Designing a minibinder against a T9SS type A sorting domain-containing protein

The residue to notice on this target is an isoleucine. It is greasy, yet it sits out on a loop where a binder can reach it, with a leucine beside it, then a glycine and a glutamate. The target is a T9SS type A sorting domain-containing protein, and the sequence used here may be only one domain of it. Such domains direct proteins to a secretion system found in Bacteroidetes bacteria. Every verdict on binding below comes from a computed prediction of the interface, and the structures are modelled too; nothing was measured.

Target sequence: MPDIGADETDIISGIEPVSTTTIPNDYNLYQNYPNPFNPSTTIEFALPAPGFVTLSIFNILGEKVATLVSENLVAGNYKYHWNAKGMTSGVYLYKLEAGNNILVRKMILLR
Starting minibinder: GEEEEEEEEEEFKELYKAAKELFKKYGLDPNDVKVFKKRYEEYKKSGDYSSDEIFADLWLNIQRLKELLEKLAQ

Predicted complex (target, then binder):
């Protein structure tokens, strides 16, 4: 078994040293799924560093209709569920604010 | 009066044109701009808001929407 990295942690013999980094390299906001949706969808995003994060949803009038996240989060990958019960069909925008980054995507509610 | 109604109609026309141009610029369905007309009519029908209040709210909405769409991923 290969020995990788003497001073940090030894990789245990007998396991494959294939790892996927669990800490993202950049801020990402992913397309929701399902899309279109009725009435529930999942929104994923990636944080490369800790900080205060908001994830907010706006209707096509530019009005905020939900806040899914408003807290400090560590670096990592995140999934949040939104149930748009009682909302009208149409285009919605979701905005991630994290670090000095603002990322926006659109999604379609079909009721 | 009649002059106030004409001024309101002209400002709404301006607002609606701005929203339509914004939707076109970012590839949104121009028919969805009708939500601004619906909201304007709801405000007018309620009788609870001055013309200045209605347009301040609707223009703020357009400005916020513009800021969101400028960050929109494609």
């Amino acid at each position: 078994m290969p020995d990788i990295g003497a001073d940090e942690t030894d990789i245990i013999s007998g396991i494959e040293p294939v790892s996927t980094t669990t800490i993202p390299n950049d801020y990402n906001l992913y397309q929701n799924y399902p899309n279109p949706f009725n009435p529930s969808t999942t929104i994923e995003f990636a944080l490369p560093a800790p900080g205060f994060v908001t994830l907010s949803i706006f209707n096509i009038l530019g009005e905020k209709v939900a806040t899914l996240v408003s807290e400090n989060l560590v670096a990592g990958n995140y999934k949040y569920h939104w149930n748009a019960k009682g909302m009208t069909s149409g285009v919605y925008l979701y905005k991630l604010e994290a670090g000095n980054n603002i990322l926006v995507r659109k999604m379609i509610l079909l009721r | 009066g009649e002059e106030e109604e004409e001024e309101e109609e002209e400002e709404f026309k301006e607002l609606y044109k701005a929203a339509k141009e914004l939707f076109k610029k970012y590839g949104l369905d121009p028919n969805d701009v009708k939500v601004f007309k619906k909201r304007y009519e709801e405000y007018k029908k309620s009788g609870d808001y001055s013309s200045d209040e209605i347009f301040a709210d609707l223009w703020l909405n357009i400005q916020r929407l513009k800021e969101l769409l400028e960050k929109l991923a494609q």

That isoleucine is I60, in the target loop N59, I60, L61, G62, E63. Beside the loop lie strand residues F58, V91, L93, K95, I102, V104, R105 and K106, a mix of greasy and positively charged side chains.

The starting binder was modelled as three helices. From helix 1, F23 met the target's I60. From helix 2, V35 rested against I60 and L61, F36 against L61, and R39 touched L61 while forming a salt bridge with E63. Helix 3 did the rest. Its N61 met L61, L65 met I60 and G62, and R64 lay against F58 while its side chain hydrogen-bonded to the backbone of G62. Further along, L68 reached F58, L93 and K95, L69 reached L93, K71 lay along I102 and V104, and L72 touched V104 and R105. One blemish was binder D57, a negative charge close to the target's negative E63. This was the first working design, and each new design was compared with the working design of the moment.

The first design carried G27Q/V35W, one substitution in the loop after helix 1 and one in helix 2. It was expected to hurt badly, so the starting binder stayed. G27 had only brushed the target's K106, while V35 had rested on I60 and L61. In the new model the binder sat differently, and neither Q27 nor W35 held a steady contact. Tryptophan is far bulkier than valine and may not have fitted against the loop, though the paired change at 27 keeps the blame uncertain.

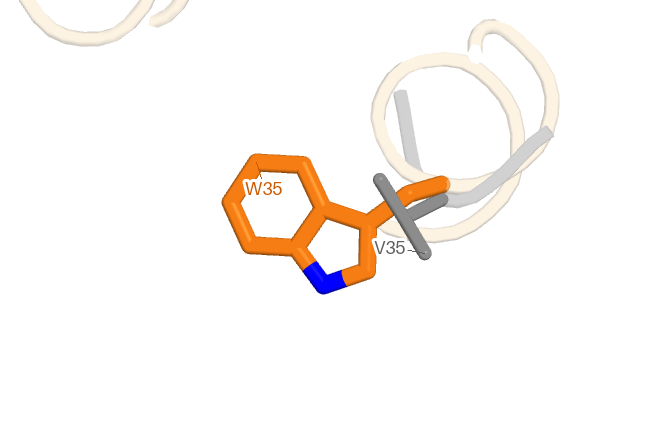
Close-up of V35W, with the old side chain gray and the new one orange; no target residue is close enough to be drawn. Only one of the repeated predictions is pictured each time, with dashes for its possible hydrogen bonds; only those that persist from model to model count as bonds in the text.

Next came L65I/A73Q, both in helix 3. This pair, too, was expected to hurt badly, and the working design did not change. L65 had sat against I60 and G62, whereas A73 had no steady contact to lose. The model did not settle on a trustworthy placement, so the new contacts cannot be read. Isoleucine is as greasy as leucine but differently shaped, which may matter at 65; the design cannot separate that from the change at 73.

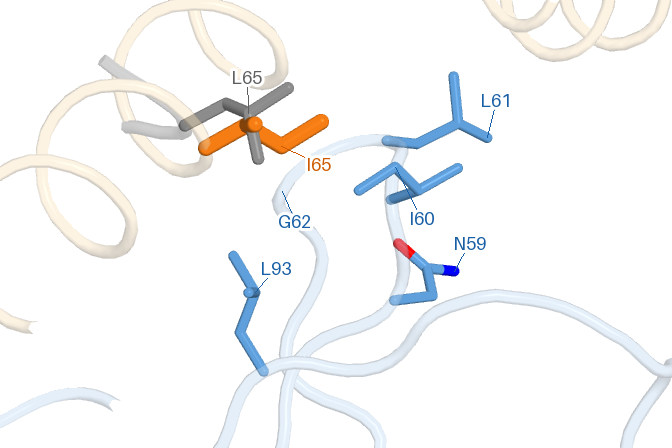
Close-up of L65I, with target residues N59, I60, L61, G62 and L93 drawn.

A single substitution followed, L68V in helix 3. The prediction was again a large loss, and the design was set aside. L68 had bridged F58, L93 and K95 on the target's strands. V68 held none of them, and the whole binder was placed differently. Valine is shorter than leucine, so it may have filled too little of that greasy patch.

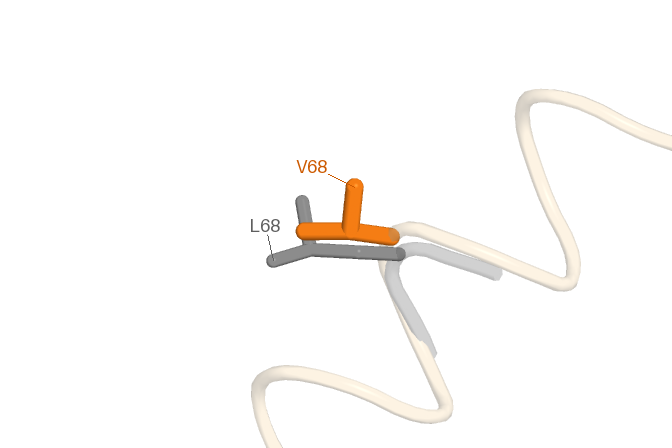
Close-up of L68V, where no target residue is close enough to be drawn.

L28F changed the loop between helices 1 and 2. It was expected to hurt, and by a wide margin, so it was not kept. L28 had made only light contact with I60 and K106, and F28 made no steady contact. The binder shifted, and R64 lost its place against F58, while D57 moved out of E63's neighborhood. Phenylalanine is larger than leucine and may have crowded the loop, but such light contacts hardly account for so large a fall.

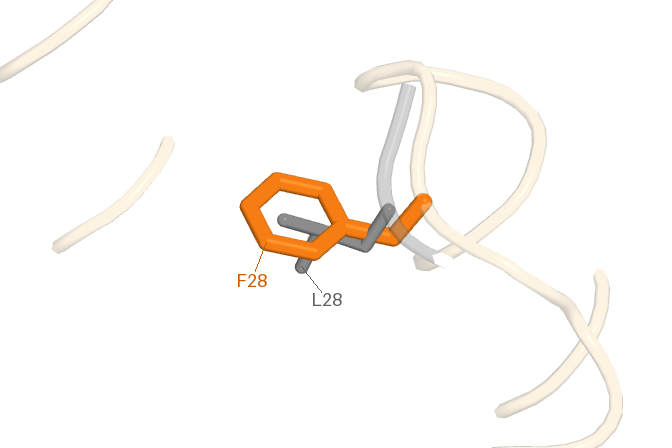
Close-up of L28F, where no target residue is close enough to be drawn.

The same loop change then appeared with one in helix 3, as L28F/L65A. The pair was expected to be much worse than the working design, which stayed in place. F28 had no steady contact, and A65 no longer met I60 or G62, in a model with a different placement. Alanine offers far less greasy surface than leucine, a likely handicap here, but L28F had already been predicted to do great harm alone, so the share due to L65A is unknown.

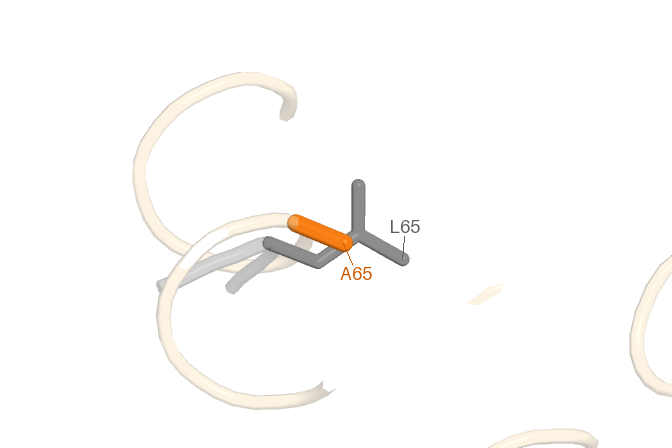
Close-up of L65A, where no target residue is close enough to be drawn.

N61M/L65F changed two neighboring positions on helix 3. A large loss was expected, and neither substitution was carried forward. N61 had touched L61, and L65 had touched I60 and G62. Both replacements are greasy, yet neither held a steady contact once the binder's placement changed. The added bulk may have been hard to fit, but the design does not say at which position.

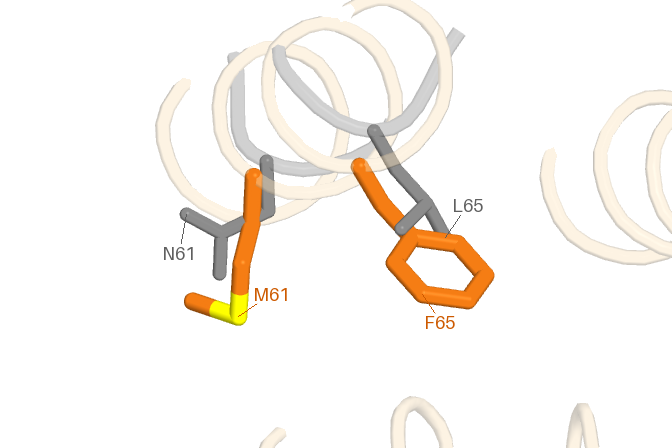
Close-up of N61M and L65F, where no target residue is close enough to be drawn.

With L28P the loop was changed again, this time alone. The design was expected to hurt badly and was dropped. The light touches on I60 and K106 disappeared, and the binder took another placement. Proline restricts the backbone, so it may have altered how the loop joins its helices; the lost contacts themselves were slight.

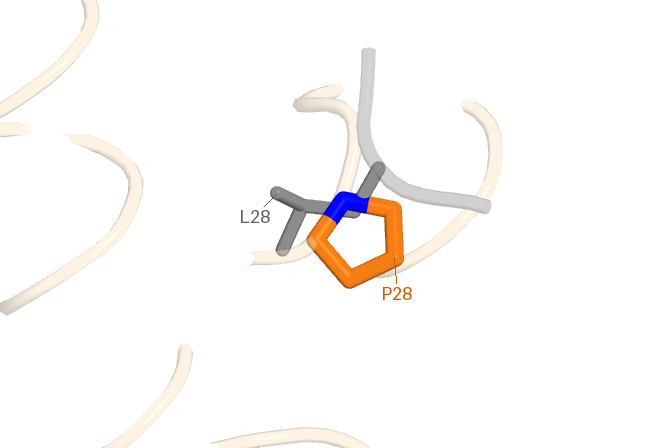
Close-up of L28P, where no target residue is close enough to be drawn.

L28M/A73L paired the loop with the end of helix 3. Here also the prediction was for much weaker binding, and the working design stood. M28 lost the light contacts of L28, L73 made no steady contact, just like the alanine before it, and the placement differed. Methionine is greasy and close to leucine in size, so neither size nor polarity explains the result well. The contacts leave it open.

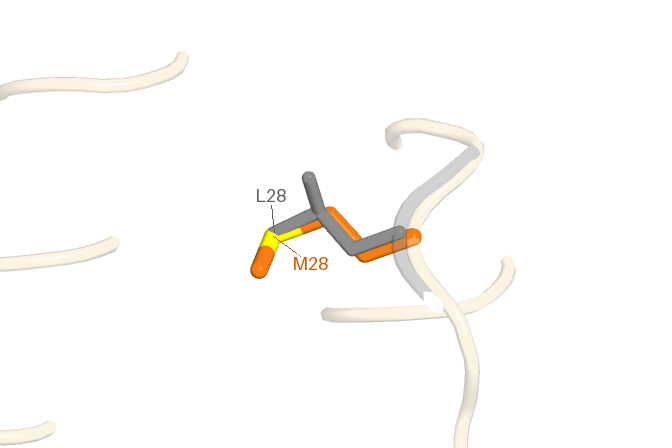
Close-up of L28M, where no target residue is close enough to be drawn.

The next design, L65F/A73I, kept to helix 3. It was expected to hurt a great deal, and it was not adopted. F65 failed to hold I60 and G62, I73 gained nothing steady, and the binder was again placed differently. Phenylalanine's larger, flat ring may suit the space beside the loop less well than leucine, with the caution that A73I came along with it.

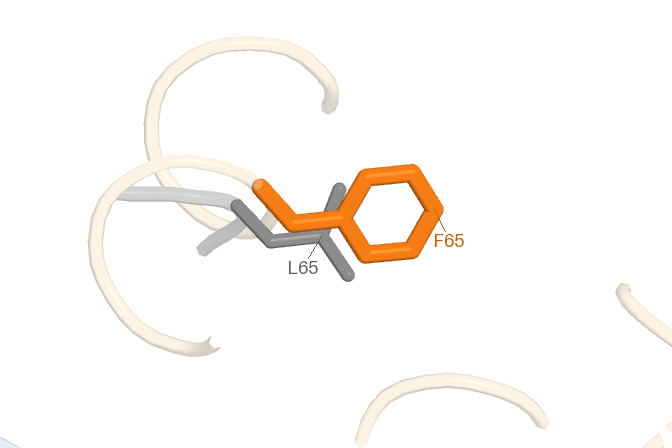
Close-up of L65F, where no target residue is close enough to be drawn.

R64N/L72A made two helix 3 side chains smaller. This design was expected to help, and it became the working design. N64 gave up the contact with F58 but kept its side-chain hydrogen bond to the backbone of G62. A72 still touched V104 but left R105. Elsewhere, the backbone of Y26 hydrogen-bonded to K106, L28 reached V91, and D32 met I60. Smaller side chains may have let the binder settle closer, but the two substitutions were never separated, so neither can claim the gain.

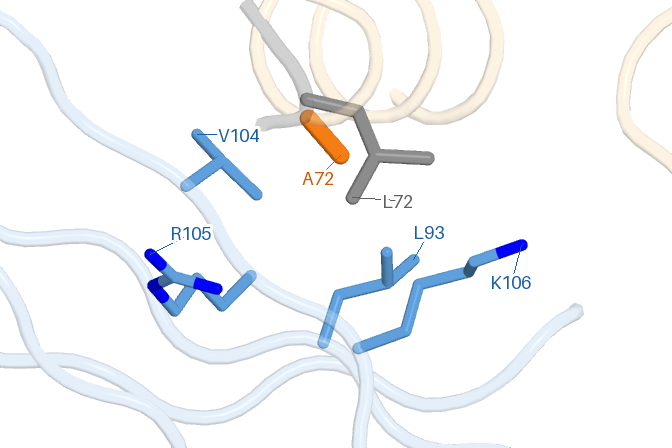
Close-up of L72A, with target residues L93, V104, R105 and K106 drawn.

On that new background came R39K/K71N, in helices 2 and 3. It was expected to make little difference, and the working design was retained. K39 kept both the contact with L61 and the salt bridge with E63, as its positive charge would allow. N71 held V104 but lost I102, a loss that seems to have cost little in this pairing.

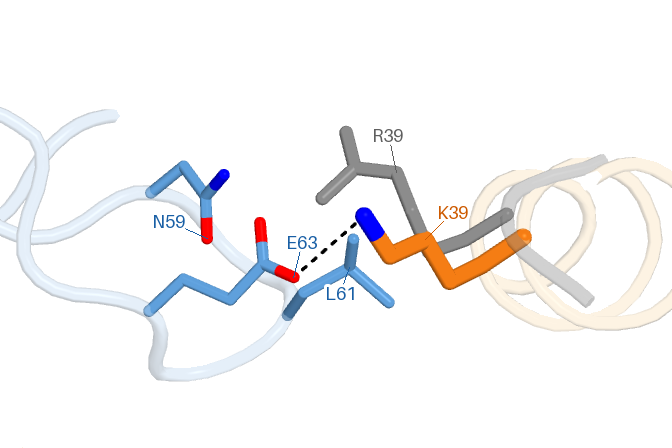
Close-up of R39K, with target residues N59, L61 and E63 drawn.

F36Y, in helix 2, was tried by itself. Little change was expected, so it was not carried forward. Y36 stayed against L61, and its side chain added a hydrogen bond to that residue's backbone. L28 also gained I60, while D32 lost I60 and L69 lost L93. Tyrosine keeps the aromatic ring and adds a polar group, and the gains and losses may roughly have cancelled.

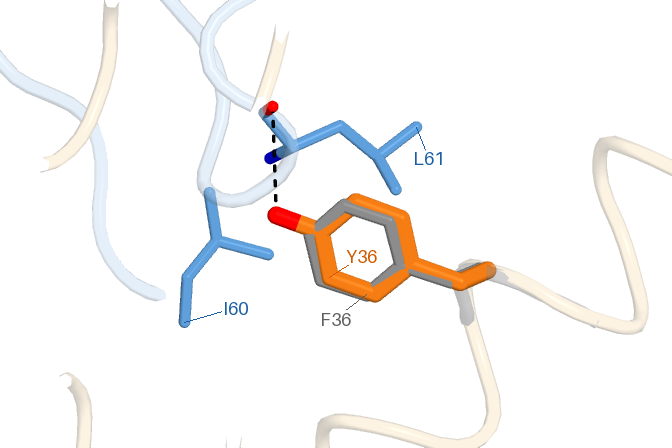
Close-up of F36Y, with target residues I60 and L61 drawn.

V35L returned to helix 2, at the position where tryptophan had been tried. It was expected to help, and it was carried forward into the working design. L35 kept I60 but dropped L61, so its own contacts do not explain the gain. Around it, N61 met G62, and D57 no longer sat close to E63. Easing that repulsion between like charges may have contributed.

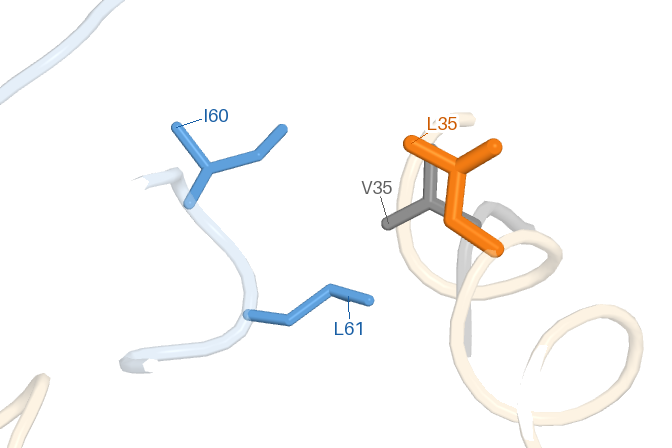
Close-up of V35L, with target residues I60 and L61 drawn.

E6P lay in helix 1, away from the modelled contacts. It was expected to leave binding about where it was, and the working design stayed. Neither E6 nor P6 had a steady target contact. Proline often disturbs a helix, but at a position that does not touch the target, a small predicted effect is unsurprising.

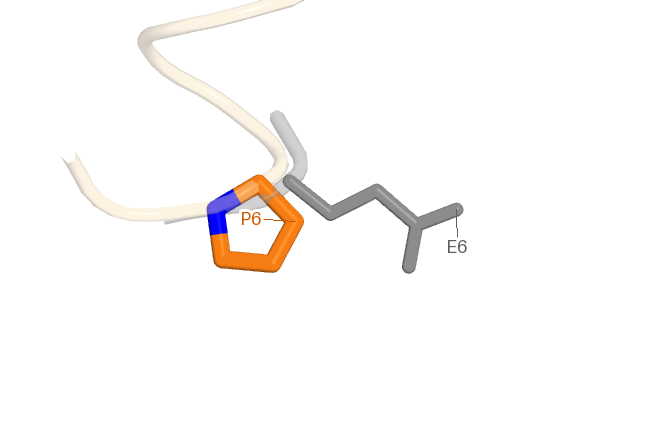
Close-up of E6P, where no target residue is close enough to be drawn.

L35A/L65F changed helix 2 and helix 3 together. The expectation was a severe loss, and the pair was rejected. On contacts alone this is a puzzle. A35 touched both I60 and L61, and F65 touched I60 and G62 and added L93. N61 traded G62 for L61, and L68 gained L93. The list grew while the prediction fell, so the contacts do not explain the result, and the pair does not show which change did the harm.

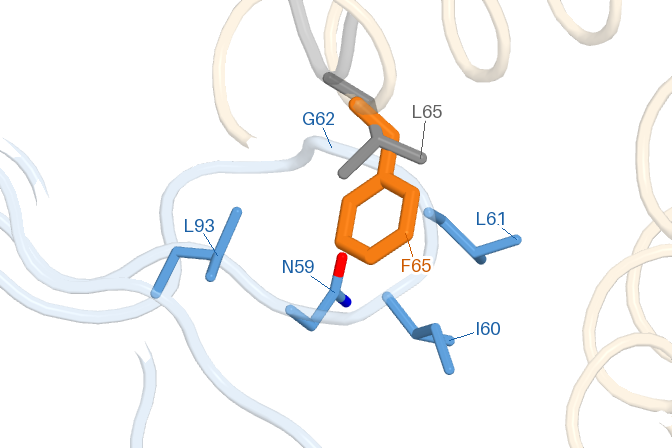
Close-up of L65F, with target residues N59, I60, L61, G62 and L93 drawn.

F36Y/K71I brought the tyrosine back alongside a change in helix 3. It was expected to perform about as well as the working design, which was kept. Y36 again held L61 and hydrogen-bonded to its backbone. I71 kept I102 and V104 and added L103, as a greasy side chain might among greasy neighbors. Against that, L35 lost I60 and D57 came back near E63, even as L28 gained I60.

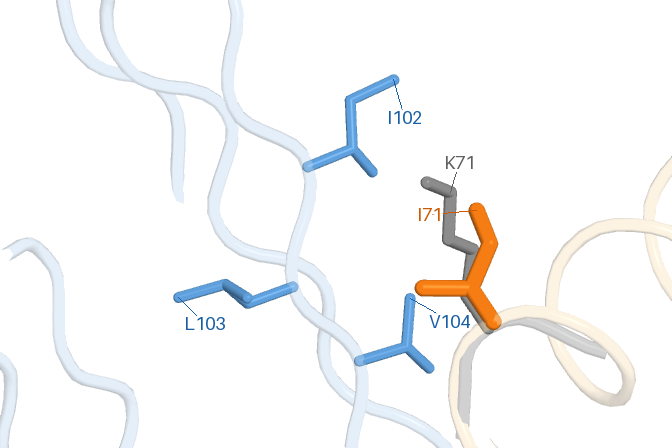
Close-up of K71I, with target residues I102, L103 and V104 drawn.

L65W/K71D followed, both in helix 3. It was expected to hurt badly and went no further. W65 lost I60 and G62, D71 lost I102 and V104, and the binder was placed differently. Aspartate is short and charged, so it lacks the long carbon chain that lysine could lay along those two greasy residues. Tryptophan's bulk may have mattered as well, and the two effects cannot be told apart.

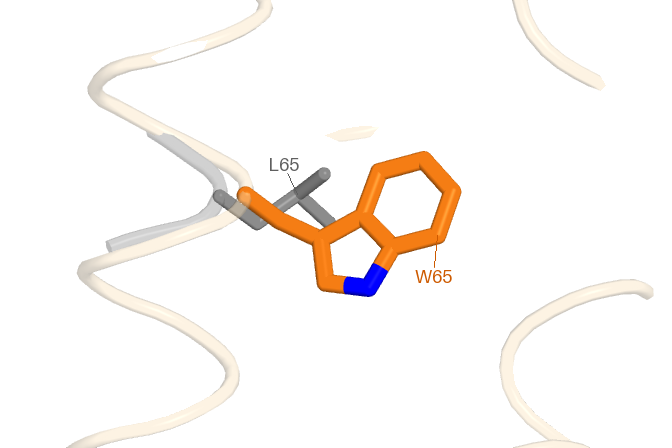
Close-up of L65W, where no target residue is close enough to be drawn.

D32L put a greasy side chain in helix 2. It was expected to change little, and the working design remained. L32 only grazed I60, which D32 had met more firmly. L68 gained L93, but L28 lost V91, L35 lost I60, L69 lost L93, and D57 again came near E63. More greasy character at 32 did not bring a better hold on the isoleucine, and the contacts alone would have suggested a poorer result.

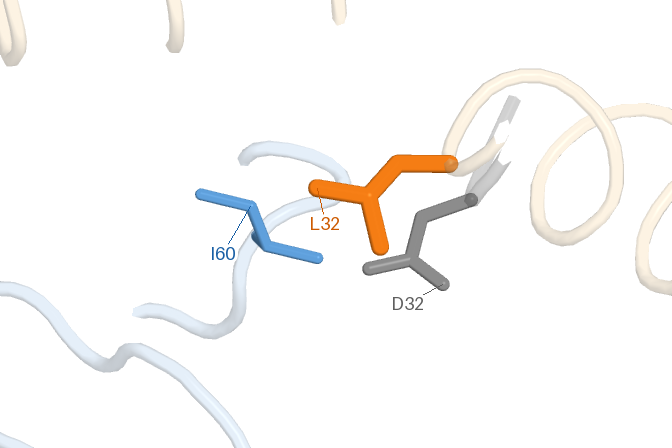
Close-up of D32L, with target residue I60 drawn.

Then F36Y was tried alone again, now with L35 beside it. Once more it was expected to be neutral, and it was not adopted. Y36 kept L61 and the hydrogen bond to its backbone. L28 gained I60 and L65 gained L61, while L35 lost I60. The extra polar contact may have been offset by that loss.

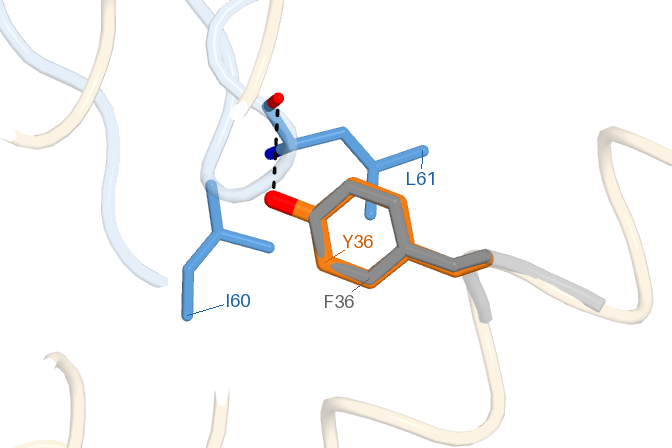
Close-up of F36Y, with target residues I60 and L61 drawn.

The best design overall was therefore the starting binder with V35L/R64N/L72A, and it was expected to bind better than the start.

Final minibinder: GEEEEEEEEEEFKELYKAAKELFKKYGLDPNDVKLFKKRYEEYKKSGDYSSDEIFADLWLNIQNLKELLEKAAQ

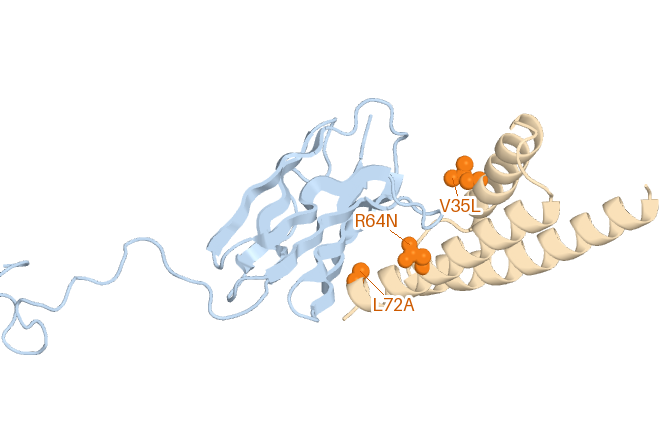
The whole final complex, with the target pale blue, the binder pale orange and the side chains that differ from the start shown as orange spheres.

What does this target want from a binder? The predictions favor a greasy grip on the I60 and L61 loop, made by F23, L35, F36 and L65. At 35, leucine was favored over valine, while tryptophan fared badly in a pair. At 36 an aromatic side chain seems to be enough, since tyrosine was neutral each time. Leucine looks best kept at 65: isoleucine, alanine, phenylalanine and tryptophan all came with large predicted losses, though always beside another substitution.

Against the strands, L68 should stay leucine rather than shrink to valine, and L69, never varied, supplies a greasy contact with L93. A small alanine at 72 and an asparagine at 64, which keeps the hydrogen bond to G62's backbone, were favored as a pair. Position 71 lies along I102 and V104 and tolerated asparagine or isoleucine in pairs; aspartate appeared only in a pair that did badly.

A positive side chain at 39 suits E63, and lysine appeared to serve as well as arginine. A negative charge near E63, as at D57, is best avoided on general grounds, although its comings and goings did not track the predictions consistently. Finally, leave L28 alone: phenylalanine and proline were each expected to do great harm there, for reasons its light contacts do not reveal.